Engineer: The target is an ACB domain-containing protein from Protostomia: MSTLDEQFLEYSEKVKHLKCRPGDDDLLELYGLFKQANEGDISEPAPFFIEFKAKAKWNAWNGRKGMSKEDAKKQYIEAATKCIEKYGMA

The starting nanobody, numbered sequentially like the target, is: ELQLVESGGGLVQAGGSLTVSCAASGFGIILMDLHWSRQAPGKERELVATIDYNDNINYADTVKGRFTISRDNAKNTLYLQMNSLKPEDTAMYYCARRDFFEPSKLYWGQGTQVTVSG

The predicted pose of the binder on its target:
């Protein structure tokens, strides 16, 4: 397991222990990067009728289409670091 | 080890009240969608109450007005307060979690038995 992989896993666990629930924009950024890092480009079609959560999650992942899994891990770690600074660890 | 452990089940008379709890260990529940389901003997497991990570709550029609779901993120615990219990509420009660980041994965606790007599 690479150092990048280890850091990605570490920060993925850290965001689950934030002191406060992050705002929706921060959560969607983490979601899109998490999915891109683990699964690569989205293969699911856009939701047919928009419930805010489903469409927002789809957009967050689809917006990272073409990003490598490695770049997604790096950007996830950066986003998670900002969330830890903003919300605090429990 | 990641665990959900239900407790607080028991025997109660019809019309009585009971609170069941679900303690999470090894992970925080702050970003979890959580729910209670129940399974009576010979029946399919059915959804009882849900509370999502934003604290939006839904109840099955059969328990609406009698049951209250709540969560305490600081204690890492999910609750179900059951009032005006009926014999038809007799079932094994299970808590479950779904992670915001991995919504296809559902994890269950072991269950706690609630038996309503009378």
């Amino acid at each position: 397991m690479s150092t990048l992989d280890e850091q990605f896993l570490e920060y993925s666990e850290k965001v689950k222990h934030l002191k406060c629930r992050p705002g929706d924009d921060d959560l969607l950024e983490l979601y899109g990067l998490f999915k891109q890092a683990n699964e690569g480009d989205i293969s699911e079609p856009a939701p047919f009728f928009i419930e805010f959560k489903a469409k927002a999650k789809w957009n967050a992942w689809n917006g990272r289409k073409g990003m490598s899994k490695e770049d997604a891990k790096k950007q996830y770690i950066e986003a998670a670091t900002k969330c830890i600074e903003k919300y605090g660890m429990a | 080890e990641l665990q959900l452990v239900e407790s607080g089940g028991g025997l109660v008379q019809a019309g009585g009240s009971l609170t069941v709890s679900c303690a999470a260990s090894g992970f925080g529940i702050i970003l979890m969608d959580l729910h209670w389901s129940r399974q009576a003997p010979g029946k399919e497991r059915e959804l009882v109450a849900t509370i999502d990570y934003n604290d939006n709550i839904n109840y099955a029609d059969t328990v609406k007005g009698r049951f209250t779901i709540s969560r305490d993120n600081a204690k890492n615990t999910l609750y179900l307060q059951m009032n005006s219990l009926k014999p038809e509420d007799t079932a094994m009660y299970y808590c479950a979690r779904r992670d915001f980041f991995e919504p296809s994965k559902l994890y269950w606790g072991q269950g706690t038995q609630v038996t309503v007599s009378g």

Analyst: Every structure and binding outcome here is computed rather than measured.

Engineer: Can you tell me whether L31V+Y53W improves or worsens binding?

Analyst: Binder Leu31 rests against target Val15 and Leu27, while binder Tyr53 lies against target Arg21 and Leu27, with a backbone hydrogen bond to that arginine. The pair worsens predicted binding and leaves no reliable pose, so neither edit can be singled out.

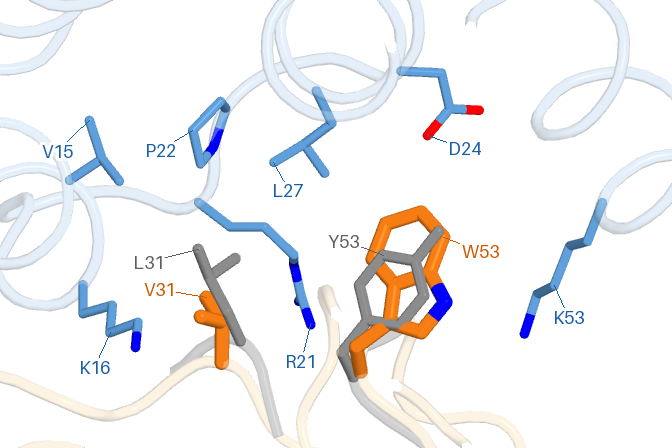
L31V+Y53W laid onto the earlier pose near target Val15, Arg21 and Leu27, with old side chains gray, new ones orange and target residues blue. In every panel, a dashed line is a polar contact in that particular model; only those that persist from model to model count as bonds in the text.

Engineer: Does L31F alone favour or disfavour binding?

Analyst: It replaces the same leucine beside target Val15 and Leu27, and is predicted to disfavour binding. The binder's placement becomes uncertain; an aromatic ring may fit this spot less well than leucine does.

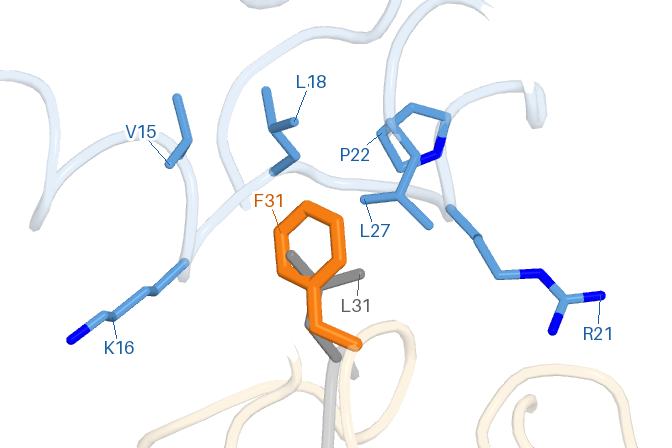
L31F among target Val15, Arg21, Pro22 and Leu27.

Engineer: Does D55L sacrifice binding strength?

Analyst: Binder Asp55 forms a salt bridge with target Arg21. Predicted strength is about preserved, although leucine only grazes the arginine, so that bridge seems dispensable. The starting sequence remains the working design.

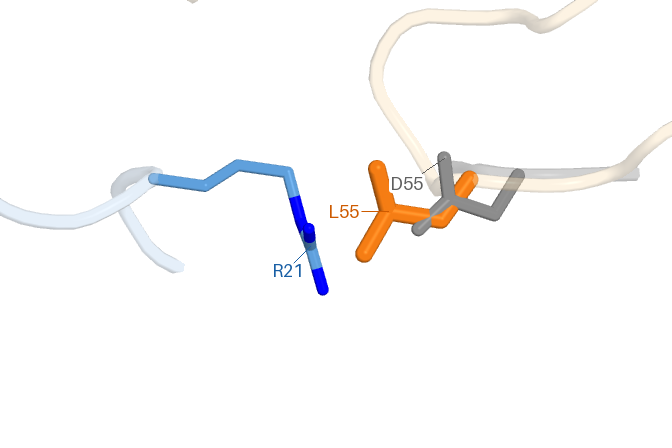
D55L beside target Arg21.

Engineer: Is L31Y+N54I+F100V predicted to be the better binder?

Analyst: Besides Leu31, this changes binder Asn54, which skims target Arg21, Asp24 and Lys53, and binder Phe100, which presses against target Leu27, Tyr31 and Lys57 and makes a backbone hydrogen bond to the last. It is predicted worse, with no dependable pose. Losing the phenyl ring could cost hydrophobic contact, but the edits cannot be separated.

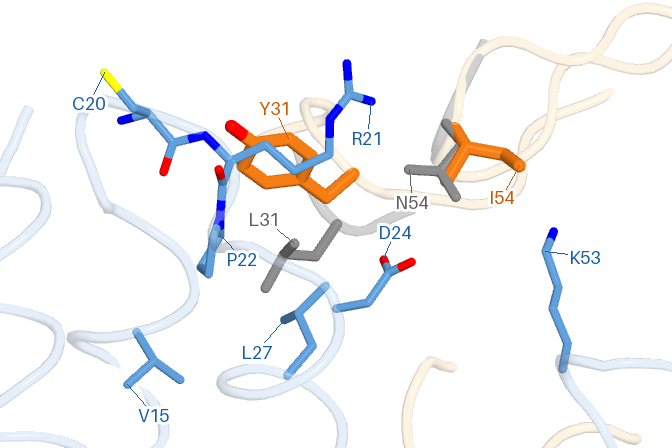
L31Y and N54I laid onto the earlier pose near target Val15, Arg21, Asp24 and Leu27.

Engineer: Does D52Q+D55Y improve or worsen binding?

Analyst: Binder Asp52 and Asp55 form salt bridges with target Lys53 and Arg21, respectively. The change looks neutral in the prediction and is not kept. Both new residues only brush those partners, suggesting that neither bridge is essential.

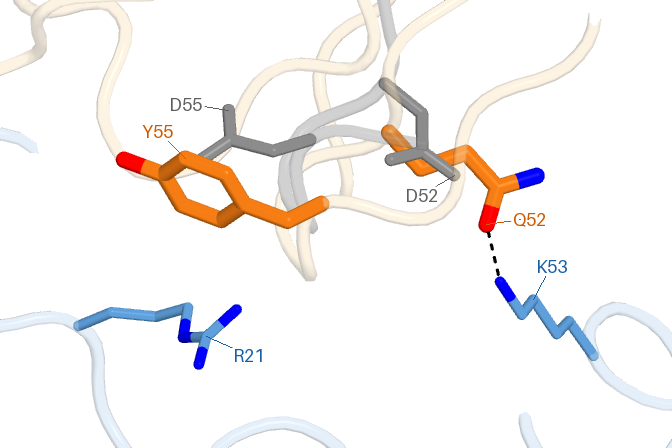
D52Q+D55Y beside target Arg21 and Lys53.

Engineer: Comment on whether G28D favours or disfavours binding.

Analyst: Binder Gly28, in CDR1, makes slight contact with target Lys16 and His17. The edit disfavours binding in the model, and no clear pose emerges to explain why. A nearby lysine is apparently not enough to make an acid welcome.

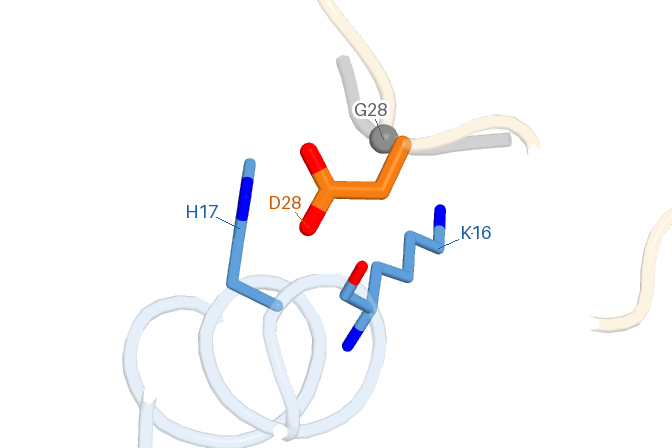
G28D laid onto the earlier pose beside target Lys16 and His17.

Engineer: Does I30L sacrifice binding strength?

Analyst: Binder Ile30 sits against target Lys16, Cys20 and Arg21. Predicted strength improves, and this becomes the working design. Leucine keeps those contacts and adds target Leu18. Binder Gly28 also gains a backbone hydrogen bond to target Glu13, and binder Met32 meets target Lys16. Moving the side chain's branch away from the backbone probably lets CDR1 settle better against the target's loop.

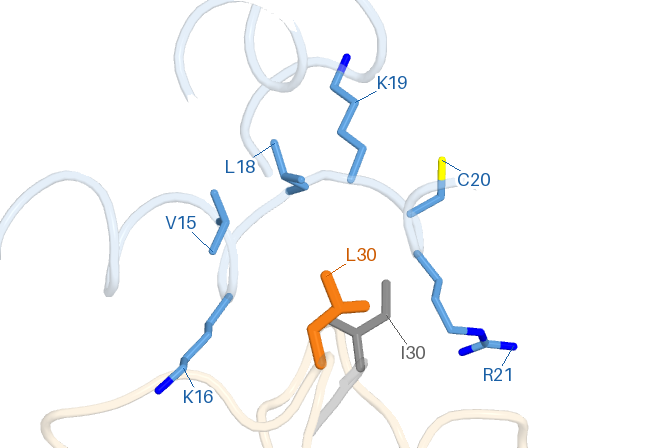
I30L against target Lys16, Leu18, Cys20 and Arg21.

Engineer: Is D52E+Y53E predicted to be the better binder?

Analyst: Binder Asp52 now has no consistent partner, while Tyr53 still lies against target Arg21 and Leu27. The pair is predicted better and is carried forward. Glu52 forms a salt bridge with target Lys53, and Glu53 bridges both Arg21 and Lys53, while binder Asp55 loses its bridge. Long acidic side chains seem to suit this basic patch, though the two edits' shares are unknown.

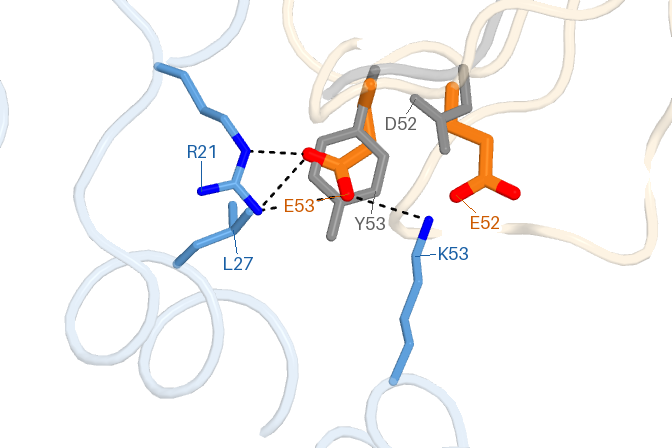
D52E+Y53E near target Arg21, Leu27 and Lys53.

Engineer: Can you tell me whether E52D+F100E+F101W improves or worsens binding?

Analyst: Binder Glu52 pairs with target Lys53. In CDR3, Phe100 contacts target Leu27, Tyr31, Lys53 and Lys57, and Phe101 nestles among target Val15, Lys16, Leu30, Tyr31 and Phe34. Predicted binding worsens greatly, with no trustworthy pose. Putting a charge on a largely hydrophobic helical surface is a plausible cause, but the other edits may contribute.

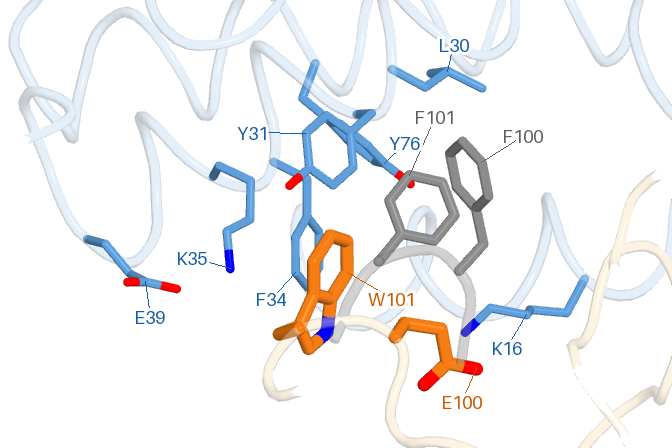
F100E and F101W laid onto the earlier pose near target Leu30, Tyr31 and Phe34.

Engineer: Does F27N+D33E favour or disfavour binding?

Analyst: Binder Phe27 lightly touches target Glu13 and His17, and binder Asp33 just reaches target Lys53. The pair is predicted to disfavour binding strongly. Asn27 leans on target Glu13, but Glu33 finds no stable partner. Binder Gly28 loses its hydrogen bond to Glu13, and binder Phe101 its contact with target Lys16. The old residues may help position the loops despite making little contact themselves.

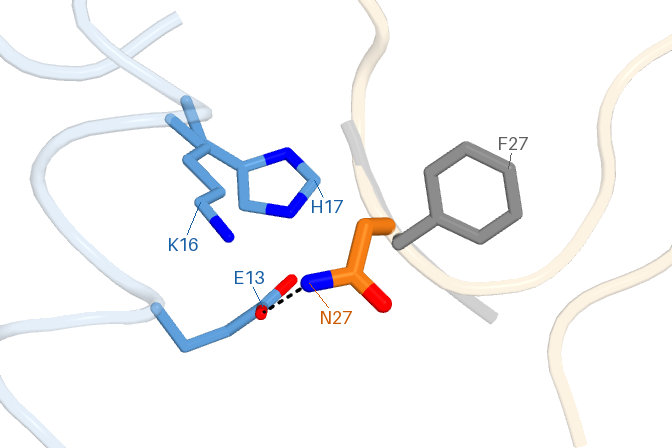
F27N near target Glu13, Lys16 and His17.

Engineer: Does G28P+N58Y+P103D sacrifice binding strength?

Analyst: Binder Gly28 makes backbone hydrogen bonds to target Glu13 and His17, binder Asn58 has no regular contact, and binder Pro103 grazes target Lys57. Computed strength improves, and all three edits join the working design.

Asp103 forms salt bridges with target Lys35 and Lys57, and both touches and hydrogen-bonds to target Tyr31. Pro28 rests on target Lys16 and His17, while Tyr58 stays unengaged. Binder Leu31 gains target Arg21, though binder Leu30, Asp99 and Phe101 lose target Lys16. An acid between two lysines is an attractive explanation, but this design does not isolate it.

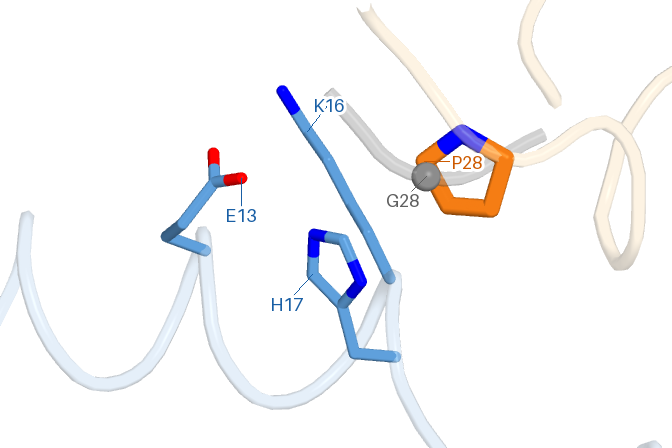
G28P near target Glu13, Lys16 and His17.

Engineer: Is P28G+E52L+E53Y predicted to be the better binder?

Analyst: Binder Pro28 contacts target Lys16 and His17, Glu52 now only skims target Lys53, and Glu53 bridges target Arg21 and Lys53. This design is predicted far worse. Gly28 and Leu52 make little contact. Tyr53 hydrogen-bonds to target Arg21 and Asp24 and lies against Leu27 and Lys53, but binder Asp33 loses a salt bridge to that lysine, and binder Phe100 also parts from it. The new contacts probably cannot replace the lost charge pairs and proline packing.

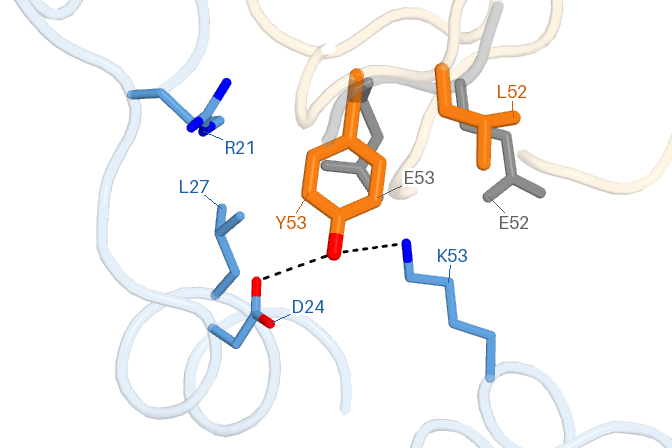
E52L and E53Y near target Arg21, Asp24, Leu27 and Lys53.

Engineer: Does E52D+E53Y improve or worsen binding?

Analyst: This returns the two glutamates facing target Arg21 and Lys53 to their starting residues. It sharply worsens predicted binding. Binder Asp52 and Asp55 regain their bridges, Tyr53 regains its original contacts, and both it and Asn54 hydrogen-bond to target Asp24. However, binder Arg71 comes close to the like charge of target Arg21, and binder Leu31 and Phe100 lose target Arg21 and Lys53, respectively. Glu53's double bridge seems worth more than the bridges its neighbours offer.

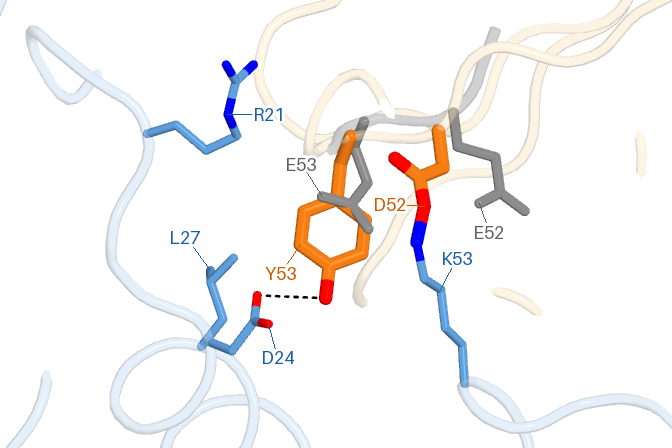
E52D+E53Y near target Arg21, Asp24, Leu27 and Lys53.

Engineer: Comment on whether L30I+N54T+D103A favours or disfavours binding.

Analyst: Binder Leu30 fits against target Leu18, Cys20 and Arg21, binder Asn54 brushes that arginine, and binder Asp103 holds target Tyr31, Lys35 and Lys57. The combination heavily disfavours modelled binding, leaving the pose unresolved. It undoes the helpful I30L and removes the acid between the lysines, and either could matter.

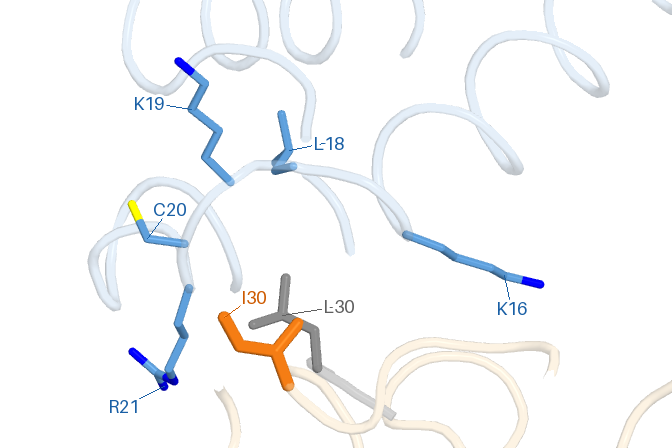
L30I beside target Leu18, Cys20 and Arg21.

Engineer: Does L30N+E53D+E102K sacrifice binding strength?

Analyst: Binder Leu30 lies along that same target loop, Glu53 spans target Arg21 and Lys53, and Glu102 touches target Phe34. Much predicted strength is sacrificed, and the binder cannot be placed reliably. A polar residue replacing leucine, a shorter acid and a positive charge near a lysine-rich surface are all possible causes.

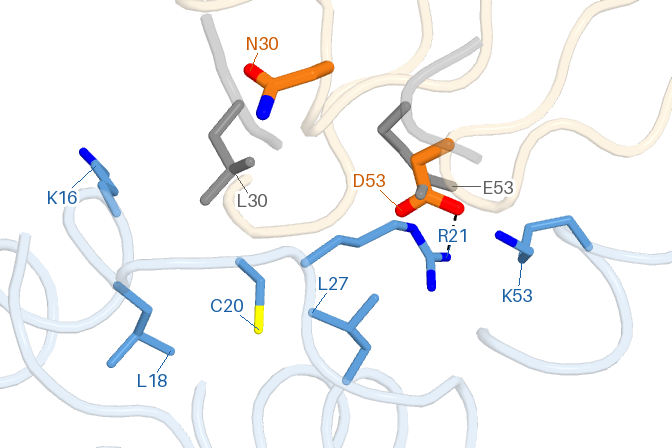
L30N and E53D near target Leu18, Cys20, Arg21 and Lys53.

Engineer: Is D33Y+F100Y predicted to be the better binder?

Analyst: Binder Asp33 forms a salt bridge with target Lys53, and binder Phe100 contacts target Leu27, Tyr31, Lys53 and Lys57. The pair is predicted far worse. Tyr33 leans on target Lys53 and hydrogen-bonds to Lys57, while Tyr100 keeps the ring's contacts except Lys53. Binder Glu52 picks up a bridge to that lysine, and binder Glu53 and Asn54 settle against target Arg21. The contacts do not readily explain so large a drop; the lost Asp33 bridge or the added hydroxyl at position 100 may be responsible.

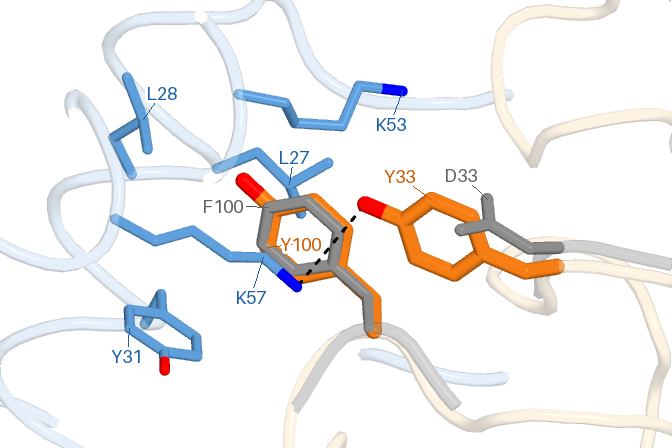
D33Y+F100Y near target Leu27, Tyr31, Lys53 and Lys57.

Engineer: Can you tell me whether E53Q+F101W improves or worsens binding?

Analyst: Binder Glu53 pairs with target Arg21 and Lys53, and binder Phe101 sits among target Val15, Leu27, Leu30, Tyr31 and Phe34. Predicted binding becomes much worse. Gln53 hydrogen-bonds to target Arg21 but forms neither salt bridge. Trp101 keeps the ring's partners and adds target Lys16, while binder Glu102 approaches the like charge of target Glu39, and binder Leu31, Phe100 and Asp103 each lose some packing. The missing charge probably hurts, and the larger ring may displace its neighbours.

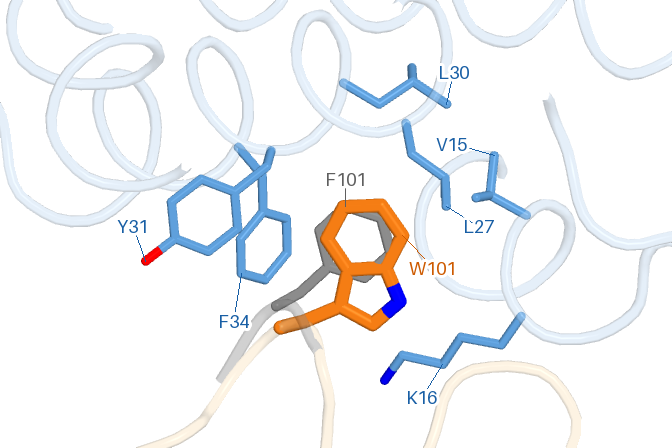
F101W among target Val15, Leu27, Leu30, Tyr31 and Phe34.

Engineer: Does D103N favour or disfavour binding?

Analyst: Binder Asp103 bridges target Lys35 and Lys57 and hydrogen-bonds to target Tyr31. The edit is predicted to disfavour binding, and asparagine retains only a faint contact with Lys57. Since the two side chains are nearly the same size, this single edit points to the carboxylate as what matters.

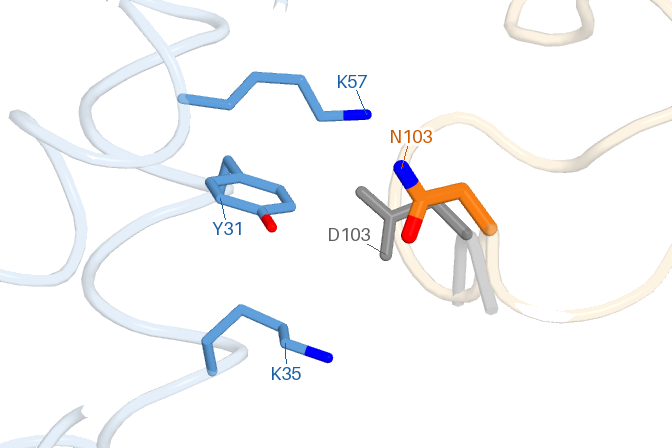
D103N beside target Tyr31, Lys35 and Lys57.

Engineer: Which design is best overall?

Analyst: The working design, G28P+I30L+D52E+Y53E+N58Y+P103D, which has a confidently modelled interface and is predicted to bind far better than the start: ELQLVESGGGLVQAGGSLTVSCAASGFPILLMDLHWSRQAPGKERELVATIEENDNIYYADTVKGRFTISRDNAKNTLYLQMNSLKPEDTAMYYCARRDFFEDSKLYWGQGTQVTVSG

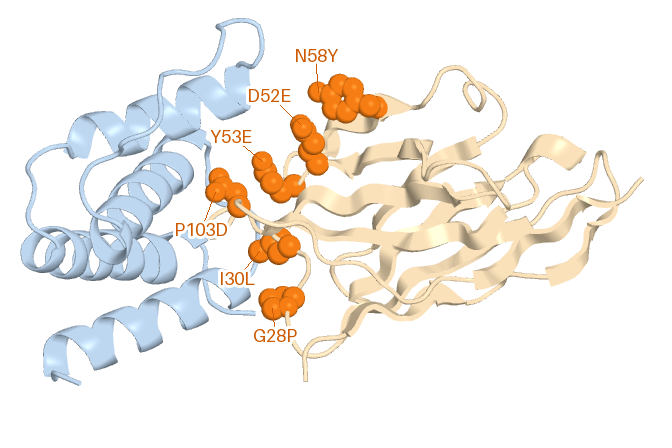
The whole final complex, with the target pale blue, the binder pale orange and side chains that differ from the start as orange spheres.

Engineer: What does this target want from a binder?

Analyst: The predictions favour a hydrophobic centre flanked by well-placed acids. Binder Phe100 and Phe101 cover the helical surface around target Leu27, Tyr31 and Phe34. Binder Leu31 meets target Val15, Arg21 and Leu27, and binder Leu30 fits the target's Leu18 to Arg21 loop better than isoleucine does. Around them, binder Glu53 pairs with target Arg21 and Lys53, Asp33 with target Lys53, and Asp103 with target Lys35 and Lys57.

Single edits support binder Leu30, Leu31 and Asp103. The case for Pro28, Asp33, Glu53 and the two phenylalanines rests on contacts and combined edits. Binder positions 52 and 55 look tolerant in the starting design, and Tyr58 has no evident role.

The predictions argue against aspartate at binder position 28, an aromatic ring at 31 and a neutral residue at 103. Designs that replace Asp33, Glu53, Phe100 or Phe101 also fare poorly, even when they gain contacts elsewhere.